The site on this target, a cytochrome c domain-containing protein from Flavobacteriaceae, posed a problem of mixed charge. Acidic and basic side chains lay close together across helices and loops, so the antibody Fv had to meet each without crowding a neighbour of like charge. All structures and binding outcomes here were computed, and none was tested experimentally.

Target: MSLPFGCTTAIIDDDGALPPITRRVTYQADVKQIMTNNCITCHGGPAPDAGLDLTTYEHTKASGQTGQLSGRMNNINNPMPQNGLLSPETRQLVDKWIADGYPEN

Starting Fv: VH: EVQLVESGGGLVQPGGSLRLSCAASGFTVSDALMHWVRQAPGKGLEWLGEISRGSRFKDYADSVKGRFTISADTSKNTAYLQMNSLRAEDTAVYYCARTDHELQGFAIAYWGQGTLVTVSS VL: DIQMTQSPSSLSASVGDRVTITCRASQDIYKALAWYQQKPGKAPKLLIYSADKLQSGVPSRFSGSGSGTDFTLTISSLQPEDFATYYCQQDYEIPDTFGQGTKVEIK

Folding the sequences together gives this model.
């Protein structure tokens, strides 16, 4: 994350200006790895936290359909993961996947 | 039971504008990934663009980007294609179409019957 | 953009013949390919999705195969109602692109 100049000066006020996603986002290509890297430590295995298993396409899709996935991932006050929000770019990919109807491949 | 009916086609002069409507039934338009596809007379199919569920994401083919806008109105259960700066090469039958989300990909399983737009002086 | 090239552009065949149509993508699209049938004056109809999966209500004489860049639509025993133009389409990346079409004529 480097800018052309001014790394030590004013706060950058373009945090809502993400580059548009102009490609297909699918579970197999994108969302599976996002879940694996950020969610399944607590939400996988034989006793997942809150009974929520995010290790499969069907369970991840179901979490999206209830609004839980987007709602917790984007919640500034009580995020999942608990350490803080995923990057805006990562959240946009998940949100596009949901908006496109949970494409698996 | 899913049906899509296009309307609003007709004759328009080059440089003109036209808005096509796609009335949906059997589903809520804001719950679907909706597409517009055109076919010039005697030619193949050309994808023009799409609008995501909830209208958050919109994408366009380069041939129409900046001239065409896709939108949806949930209260009327209708998708729209606003076409501006029309050219003779925009003459085509215009289809609205919908991804079948139960196929768990991007396959376009539901199509309207099309509406003809003729751009001619 | 991904270019889709169909072959042949047209063919004539007799009822009962086995017909194959090929589609080549300009880059790897894995299995993100659909096949459509279009009859004159009608909208396209989805036949095959994800390269090899048969859409509900489509006769089993239609099948698809392939992955990567080379794909085939097969009609195992051509019927009179199969007179139509067939299109492949990639849905791997935006913009979606179609092949130029293959017109199948029944003798």
């Amino acid at each position: 994350m480097s800018l052309p100049f001014g790394c030590t000066t004013a706060i950058i006020d373009d945090d809502g200006a993400l580059p548009p996603i102009t490609r297909r986002v699918t579970y197999q290509a994108d969302v599976k790895q996002i879940m694996t890297n950020n969610c399944i430590t607590c939400h996988g295995g034989p006793a997942p936290d809150a009974g929520l298993d995010l290790t499969t396409y069907e369970h991840t899709k179901a979490s999206g359909q209830t609004g839980q996935l987007s709602g917790r991932m984007n919640n500034i006050n009580n995020p999942m993961p608990q350490n803080g929000l995923l990057s805006p770019e990562t959240r946009q990919l998940v949100d596009k996947w949901i908006a496109d109807g949970y494409p698996e491949n | 039971e899913v049906q899509l009916v296009e309307s609003g086609g007709g004759l328009v002069q080059p440089g003109g504008s036209l808005r096509l409507s796609c009335a949906a039934s059997g589903f809520t338009v804001s719950d679907a990934l909706m597409h517009w596809v055109r076919q010039a007379p005697g030619k193949g199919l050309e994808w023009l663009g799409e609008i995501s569920r909830g209208s958050r994401f919109k994408d366009y083919a380069d041939s129409v980007k900046g001239r065409f806008t896709i939108s949806a109105d949930t209260s009327k259960n209708t998708a729209y294609l606003q076409m501006n700066s029309l050219r003779a090469e925009d003459t085509a039958v215009y289809y609205c179409a919908r991804t079948d989300h139960e196929l768990q990909g991007f396959a376009i399983a539901y199509w309207g019957q099309g509406t003809l737009v003729t751009v001619s002086s | 953009d991904i270019q889709m090239t169909q072959s042949p552009s047209s063919l004539s065949a007799s009822v009962g013949d086995r017909v194959t149509i090929t589609c080549r993508a300009s880059q790897d699209i894995y299995k993100a390919l659909a096949w459509y049938q279009q009859k004159p004056g009608k909208a396209p109809k989805l036949l095959i999705y994800s390269a090899d999966k048969l859409q509900s209500g489509v006769p089993s004489r239609f099948s698809g195969s392939g992955s990567g860049t080379d794909f085939t639509l097969t009609i195992s025993s051509l019927q009179p109602e199969d007179f139509a133009t067939y299109y492949c389409q990639q849905d791997y990346e935006i913009p979606d692109t179609f092949g130029q079409g293959t017109k199948v004529e029944i003798k």

Numbering is sequential along each chain. Initially, heavy-chain CDR-H2 lay against the target helix bearing D95, K96 and A99, CDR-H3 reached the loop around target P103, and light-chain CDR-L3 met target T22 to R24. Each design was built on, and compared with, the best so far, the incumbent.

Heavy-chain R53V with light-chain D91Y likely made a looser binder than the incumbent. In CDR-H2, R53 had packed on target A99 and G101 and hydrogen-bonded to the backbone of I98 and A99, while D91 in CDR-L3 only grazed target R24. The variant could not be placed reliably. Valine lacks arginine's reach and side-chain donors, a plausible cost, though the tyrosine may have contributed.

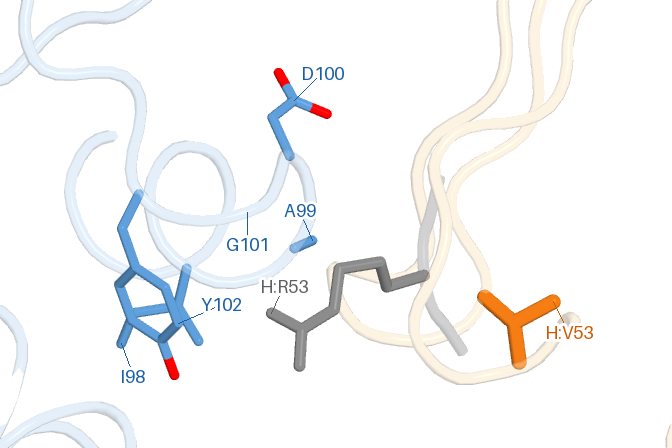
Heavy-chain R53V is overlaid on the earlier pose near target I98 to Y102, with the old side chain gray, the new one orange and target residues blue. Here and below, any dashes link polar atoms that lie close in one sampled model; some don't hold up in repeat predictions, and the text doesn't count them.

Heavy-chain G54F and Q104Y came next. Predicted binding was enhanced, and both were carried forward. Position 54 in CDR-H2 made no lasting contact before or after, and the tyrosine in CDR-H3 gave up glutamine's packing on target Y57 and backbone bond with target E104. Elsewhere, heavy-chain E50 replaced D59 as the partner of target K96, and heavy-chain H101 gained packing on target P103. The substituted residues' own contacts did not explain the gain.

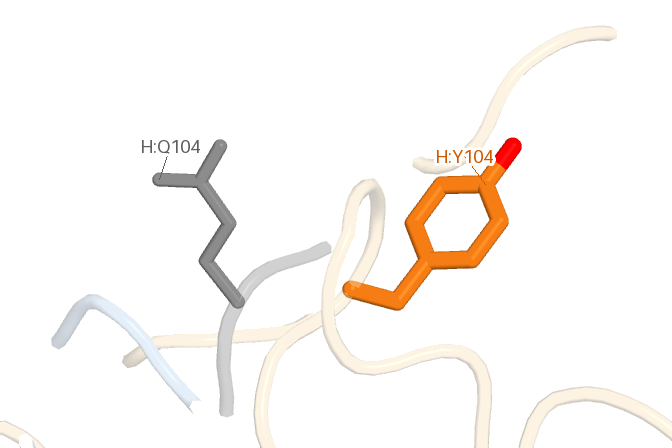
Heavy-chain Q104Y is shown with the old binder overlaid on the new pose and no target residue near enough to draw.

Heavy-chain F57Y with H101W was classed, by prediction, as strongly affinity-reducing. F57 in CDR-H2 had rested on target D95, K96 and A99, and H101 in CDR-H3 on target G101 and P103. No trustworthy pose emerged. Tryptophan may have been too bulky against that loop, but this design could not separate it from the added hydroxyl.

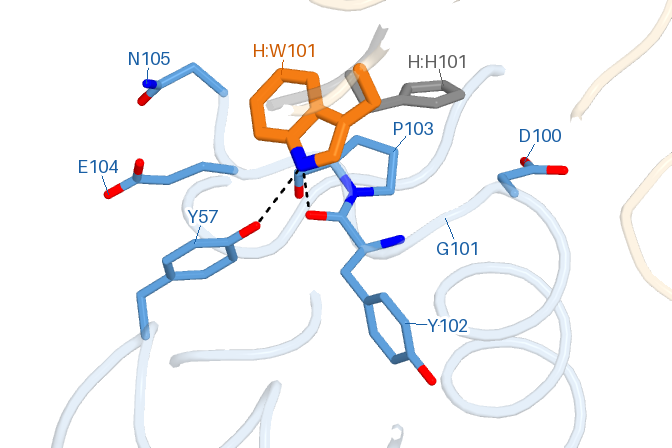
Heavy-chain H101W is shown near target Y57 and D100 to N105.

Heavy-chain F106W with light-chain Y92D seemed to leave predicted affinity intact, and neither was kept. In CDR-H3, tryptophan retained phenylalanine's packing on target R24, D100 and P103, reached T26 and hydrogen-bonded to the backbone of N105. In CDR-L3, aspartate lost tyrosine's packing on target R23 and backbone bond with R24, and the heavy-chain E50 salt bridge to target K96 also went. Gains and losses may have cancelled.

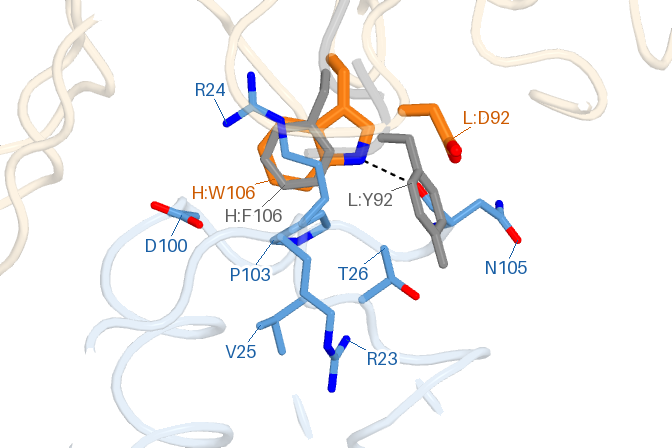
Heavy-chain F106W and light-chain Y92D are shown with target R23 to T26, D100, P103 and N105.

With heavy-chain F106Y and light-chain Y92H in place, the incumbent was predicted to be only matched, so it stayed. Tyrosine extended the ring's packing to target V25 and T26 and hydrogen-bonded to D100 and the V25 backbone. Histidine preserved the contacts with target R23 and R24. The new hydrogen bonds perhaps only repaid the cost of stripping water from the hydroxyl.

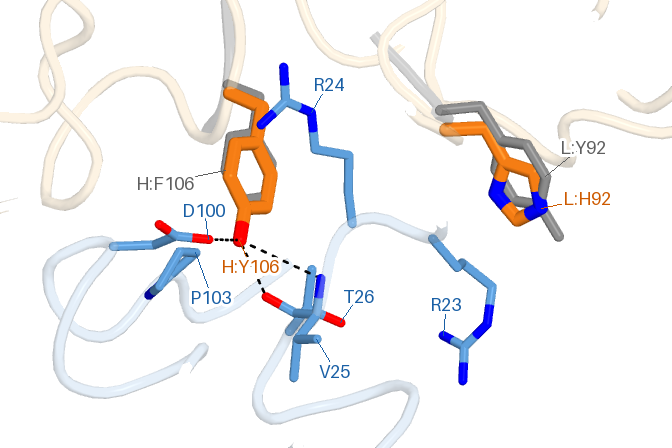
Heavy-chain F106Y and light-chain Y92H are shown with target R23 to T26, D100 and P103.

With heavy-chain Y104N and I108L, computed affinity stayed about where it was, and neither was adopted. Neither CDR-H3 position had held a steady contact. Asparagine merely brushed target E104 and N105, and leucine stayed clear, so there was apparently little to gain or lose.

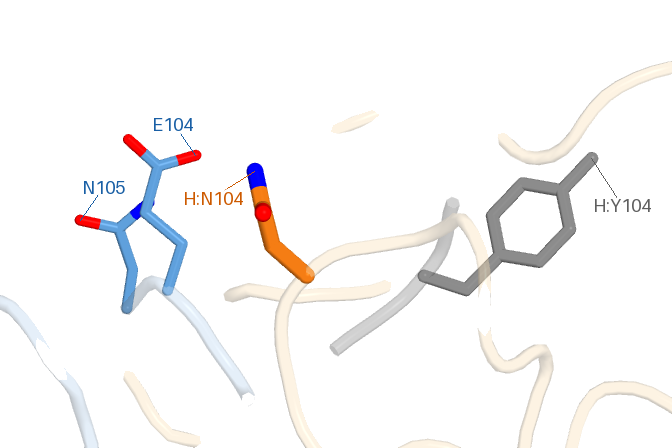
Heavy-chain Y104N is shown near target E104 and N105, with the old binder overlaid on the new pose.

Heavy-chain T99P, E102S and G105T with light-chain E93N likely made a tighter binder, which became the incumbent. None of the new CDR-H3 residues held a contact, and serine surrendered a salt bridge to target K61. Light-chain N93 skimmed target T22 to R24, as glutamate had. However, heavy-chain Y104 now packed on target K61 and Y102, and heavy-chain F57 regained target Q92. Proline and threonine may have stiffened the loop favorably, but no single substitution could be credited.

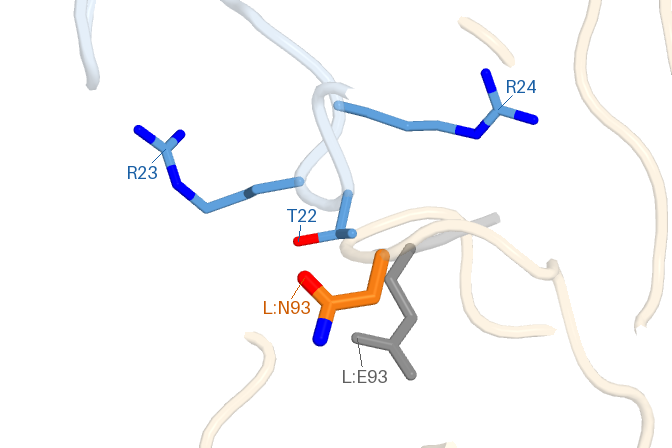
Light-chain E93N is shown beside target T22, R23 and R24.

Heavy-chain S55D and light-chain Y92F were examined together. Predicted binding was sharply diminished. Position 55 in CDR-H2 stayed off the target, while phenylalanine lost the packing on target R23 and backbone bond with R24. Y92D had lost the same contacts in a design that held level, so these alone did not explain the drop. The new charge, in a loop facing an acid-bearing helix, may have mattered.

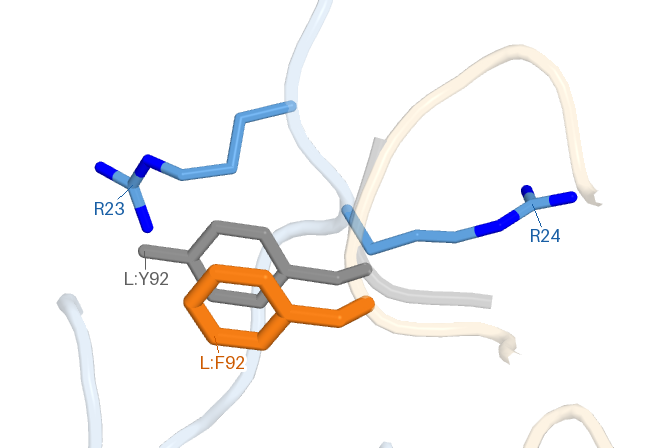
Light-chain Y92F is shown beside target R23 and R24.

Heavy-chain Y104R with light-chain Y30D was classed as affinity-enhancing in the model, and both were carried forward. Arginine exchanged tyrosine's packing on target K61 and Y102 for packing on target Y57 and E104, kept the backbone bond with E104, and formed salt bridges with target E58 and E104. A long cation suited this acidic patch as neutral glutamine, tyrosine and asparagine could not. It was the likelier cause, since position 30 in CDR-L1 made no steady contact, though it was not tested alone.

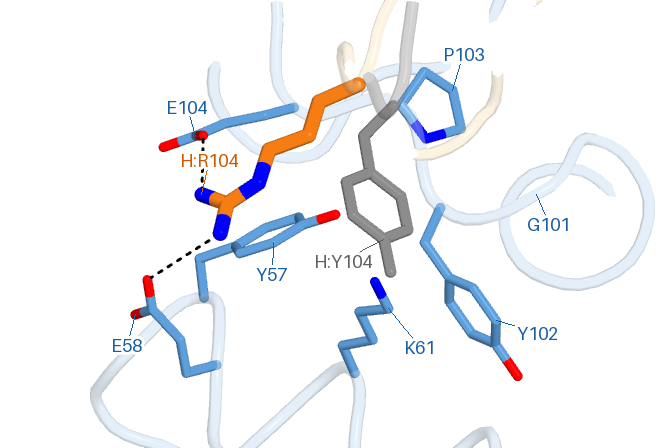
Heavy-chain Y104R is shown among target Y57, E58, K61 and G101 to E104.

Heavy-chain R53G and F106W with light-chain D91L and I94E seemed to diminish predicted affinity greatly. No dependable pose was found. Glycine removed the side chain that had lain on target A99 and G101, and glutamate put a charge where I94 in CDR-L3 had packed on target T22 and R24. F106W had been tolerated earlier, making it a weaker suspect. As in the first design, heavy-chain R53 and light-chain D91 changed together, leaving their roles entangled.

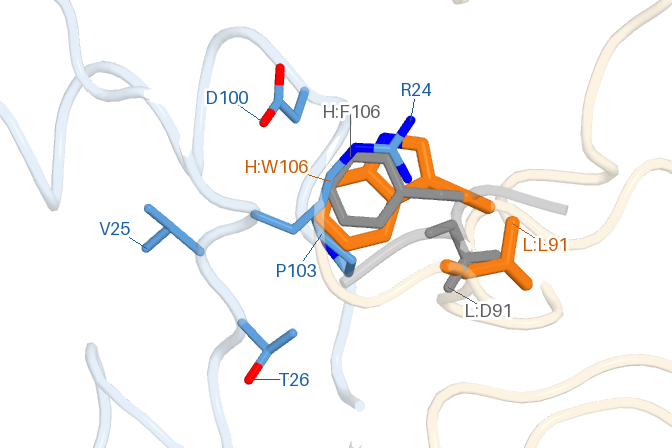
Heavy-chain F106W and light-chain D91L are shown with target R24 to T26, D100 and P103.

Against heavy-chain F57I and F106A with light-chain D91R and D96E, the incumbent was predicted to be much the better binder. Isoleucine kept only target K96 from the helical surface that F57 had covered, and alanine scarcely reached target R24 and P103. R91 brought a positive charge near target R24, while E96 preserved the salt bridge to it. Lost aromatic packing and repulsion probably shared the blame.

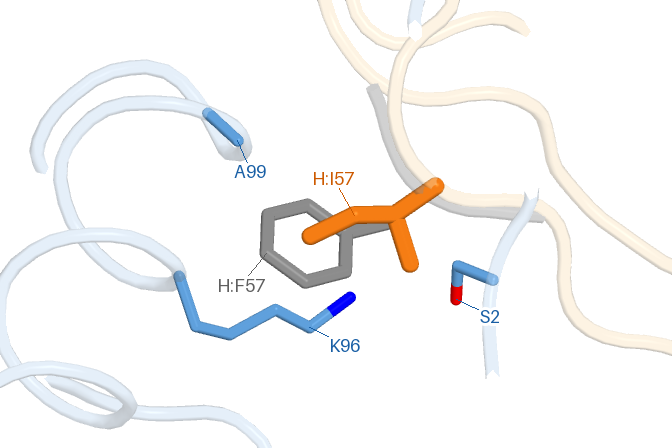
Heavy-chain F57I is shown near target S2, K96 and A99, with the old binder overlaid on the new pose.

With heavy-chain E50Y and light-chain Y92H, modelled affinity fell. E50 in CDR-H2 had formed salt bridges with target R24 and K96, despite lying near target D100. Tyrosine offered only a hydrogen bond to K96. Histidine again kept the contacts of Y92, so the lost charge pairing was the probable cost.

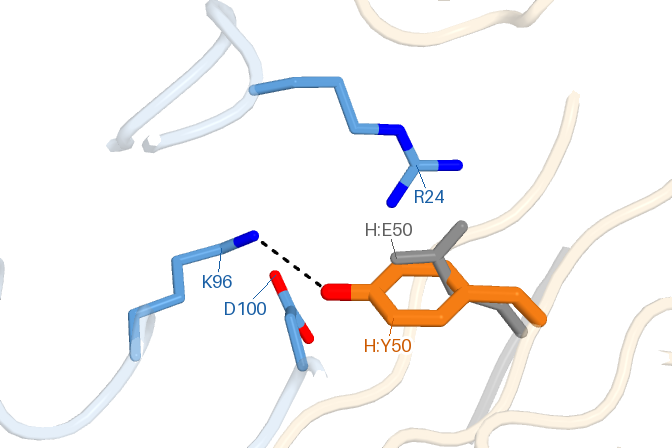
Heavy-chain E50Y is shown with target R24, K96 and D100.

Heavy-chain L33T with F106Y likely made the binder neither tighter nor looser, and the incumbent stood. Position 33 in CDR-H1 remained marginal, with threonine grazing target A99 and D100. Tyrosine again added hydrogen bonds to target D100 and the V25 backbone without net benefit, suggesting that the ring mattered more than its hydroxyl.

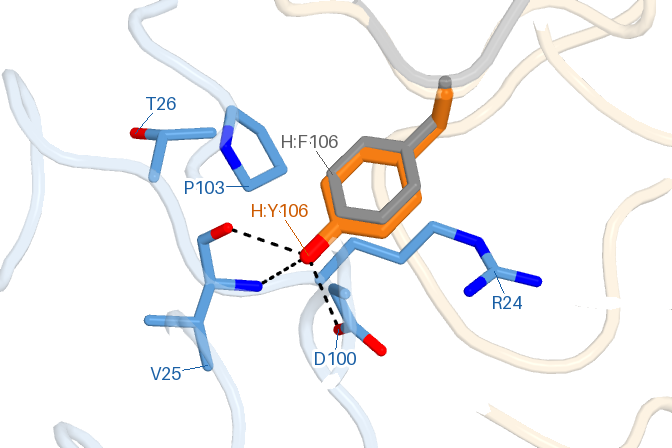
Heavy-chain F106Y is shown with target R24 to T26, D100 and P103.

Heavy-chain F57Y was then paired with light-chain N93W. Predicted binding was essentially unaffected, and neither was retained. Tyrosine held target K96 and A99 but released Q92 and D95, while tryptophan gained packing on target R23. This pointed to H101W as the earlier liability, although the background differed and the new packing could have masked a loss.

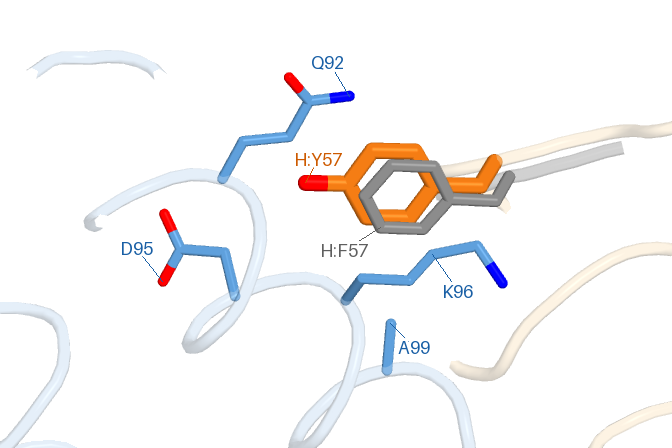
Heavy-chain F57Y is shown against target Q92, D95, K96 and A99.

Heavy-chain E50Y with light-chain Y92D was classed, by prediction, as strongly affinity-reducing. Tyrosine again replaced the salt bridges with a hydrogen bond to target K96. Aspartate also let go of target R23 and the R24 backbone, and light-chain I94 lost its backbone bond with target T22. This design differed from the milder E50Y design only at light-chain 92, so histidine appeared to support that edge better than aspartate.

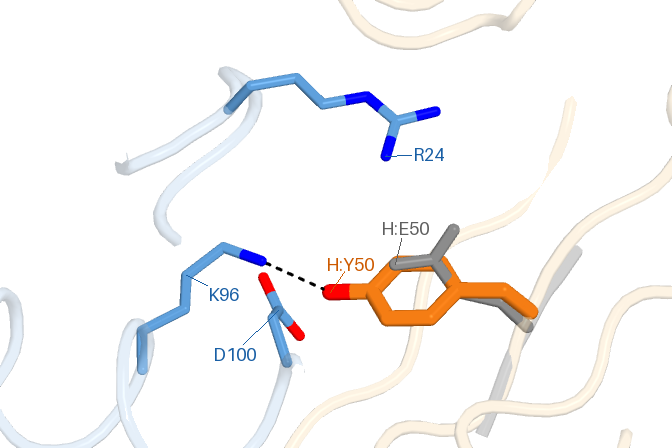
Heavy-chain E50Y is shown among target R24, K96 and D100.

The best design overall carried heavy-chain G54F, T99P, E102S, Q104R and G105T, with light-chain Y30D and E93N. It was predicted to bind far better than the start, with moderate confidence in the modelled interface.

Final Fv: VH: EVQLVESGGGLVQPGGSLRLSCAASGFTVSDALMHWVRQAPGKGLEWLGEISRFSRFKDYADSVKGRFTISADTSKNTAYLQMNSLRAEDTAVYYCARPDHSLRTFAIAYWGQGTLVTVSS VL: DIQMTQSPSSLSASVGDRVTITCRASQDIDKALAWYQQKPGKAPKLLIYSADKLQSGVPSRFSGSGSGTDFTLTISSLQPEDFATYYCQQDYNIPDTFGQGTKVEIK

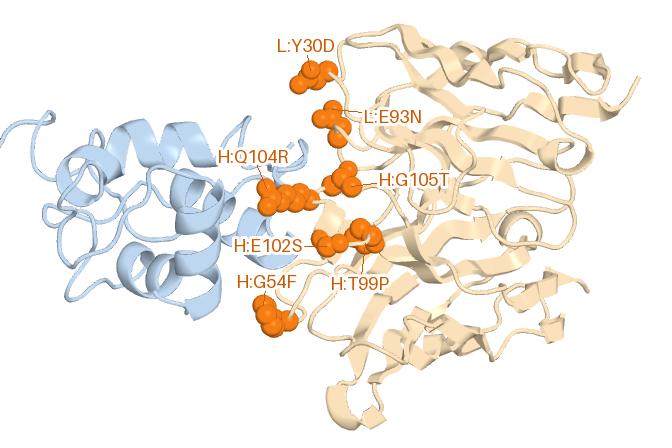
The final complex is shown with the target pale blue, the binder pale orange and side chains that differ from the start as orange spheres.

The predictions favored matched charges around aromatic packing: acids at heavy-chain 50 and light-chain 96 for target R24, with the former also serving K96, and arginines at heavy-chain 56 for target D95 and heavy-chain 104 for target E58 and E104. Heavy-chain 57 suited phenylalanine or tyrosine against the helix, and heavy-chain 106 accepted phenylalanine, tyrosine or tryptophan over target R24, D100 and P103. The favored designs also kept heavy-chain R53 at the helix end, heavy-chain H101 beside target G101, and light-chain I94 with tyrosine or histidine at 92 along target T22 to R24. Although these substitutions were never made alone, the predictions argued against neutralizing heavy-chain E50, shortening heavy-chain R53, removing the aromatic rings, enlarging heavy-chain H101, combining heavy-chain S55D with light-chain Y92F, or placing a cation beside target R24.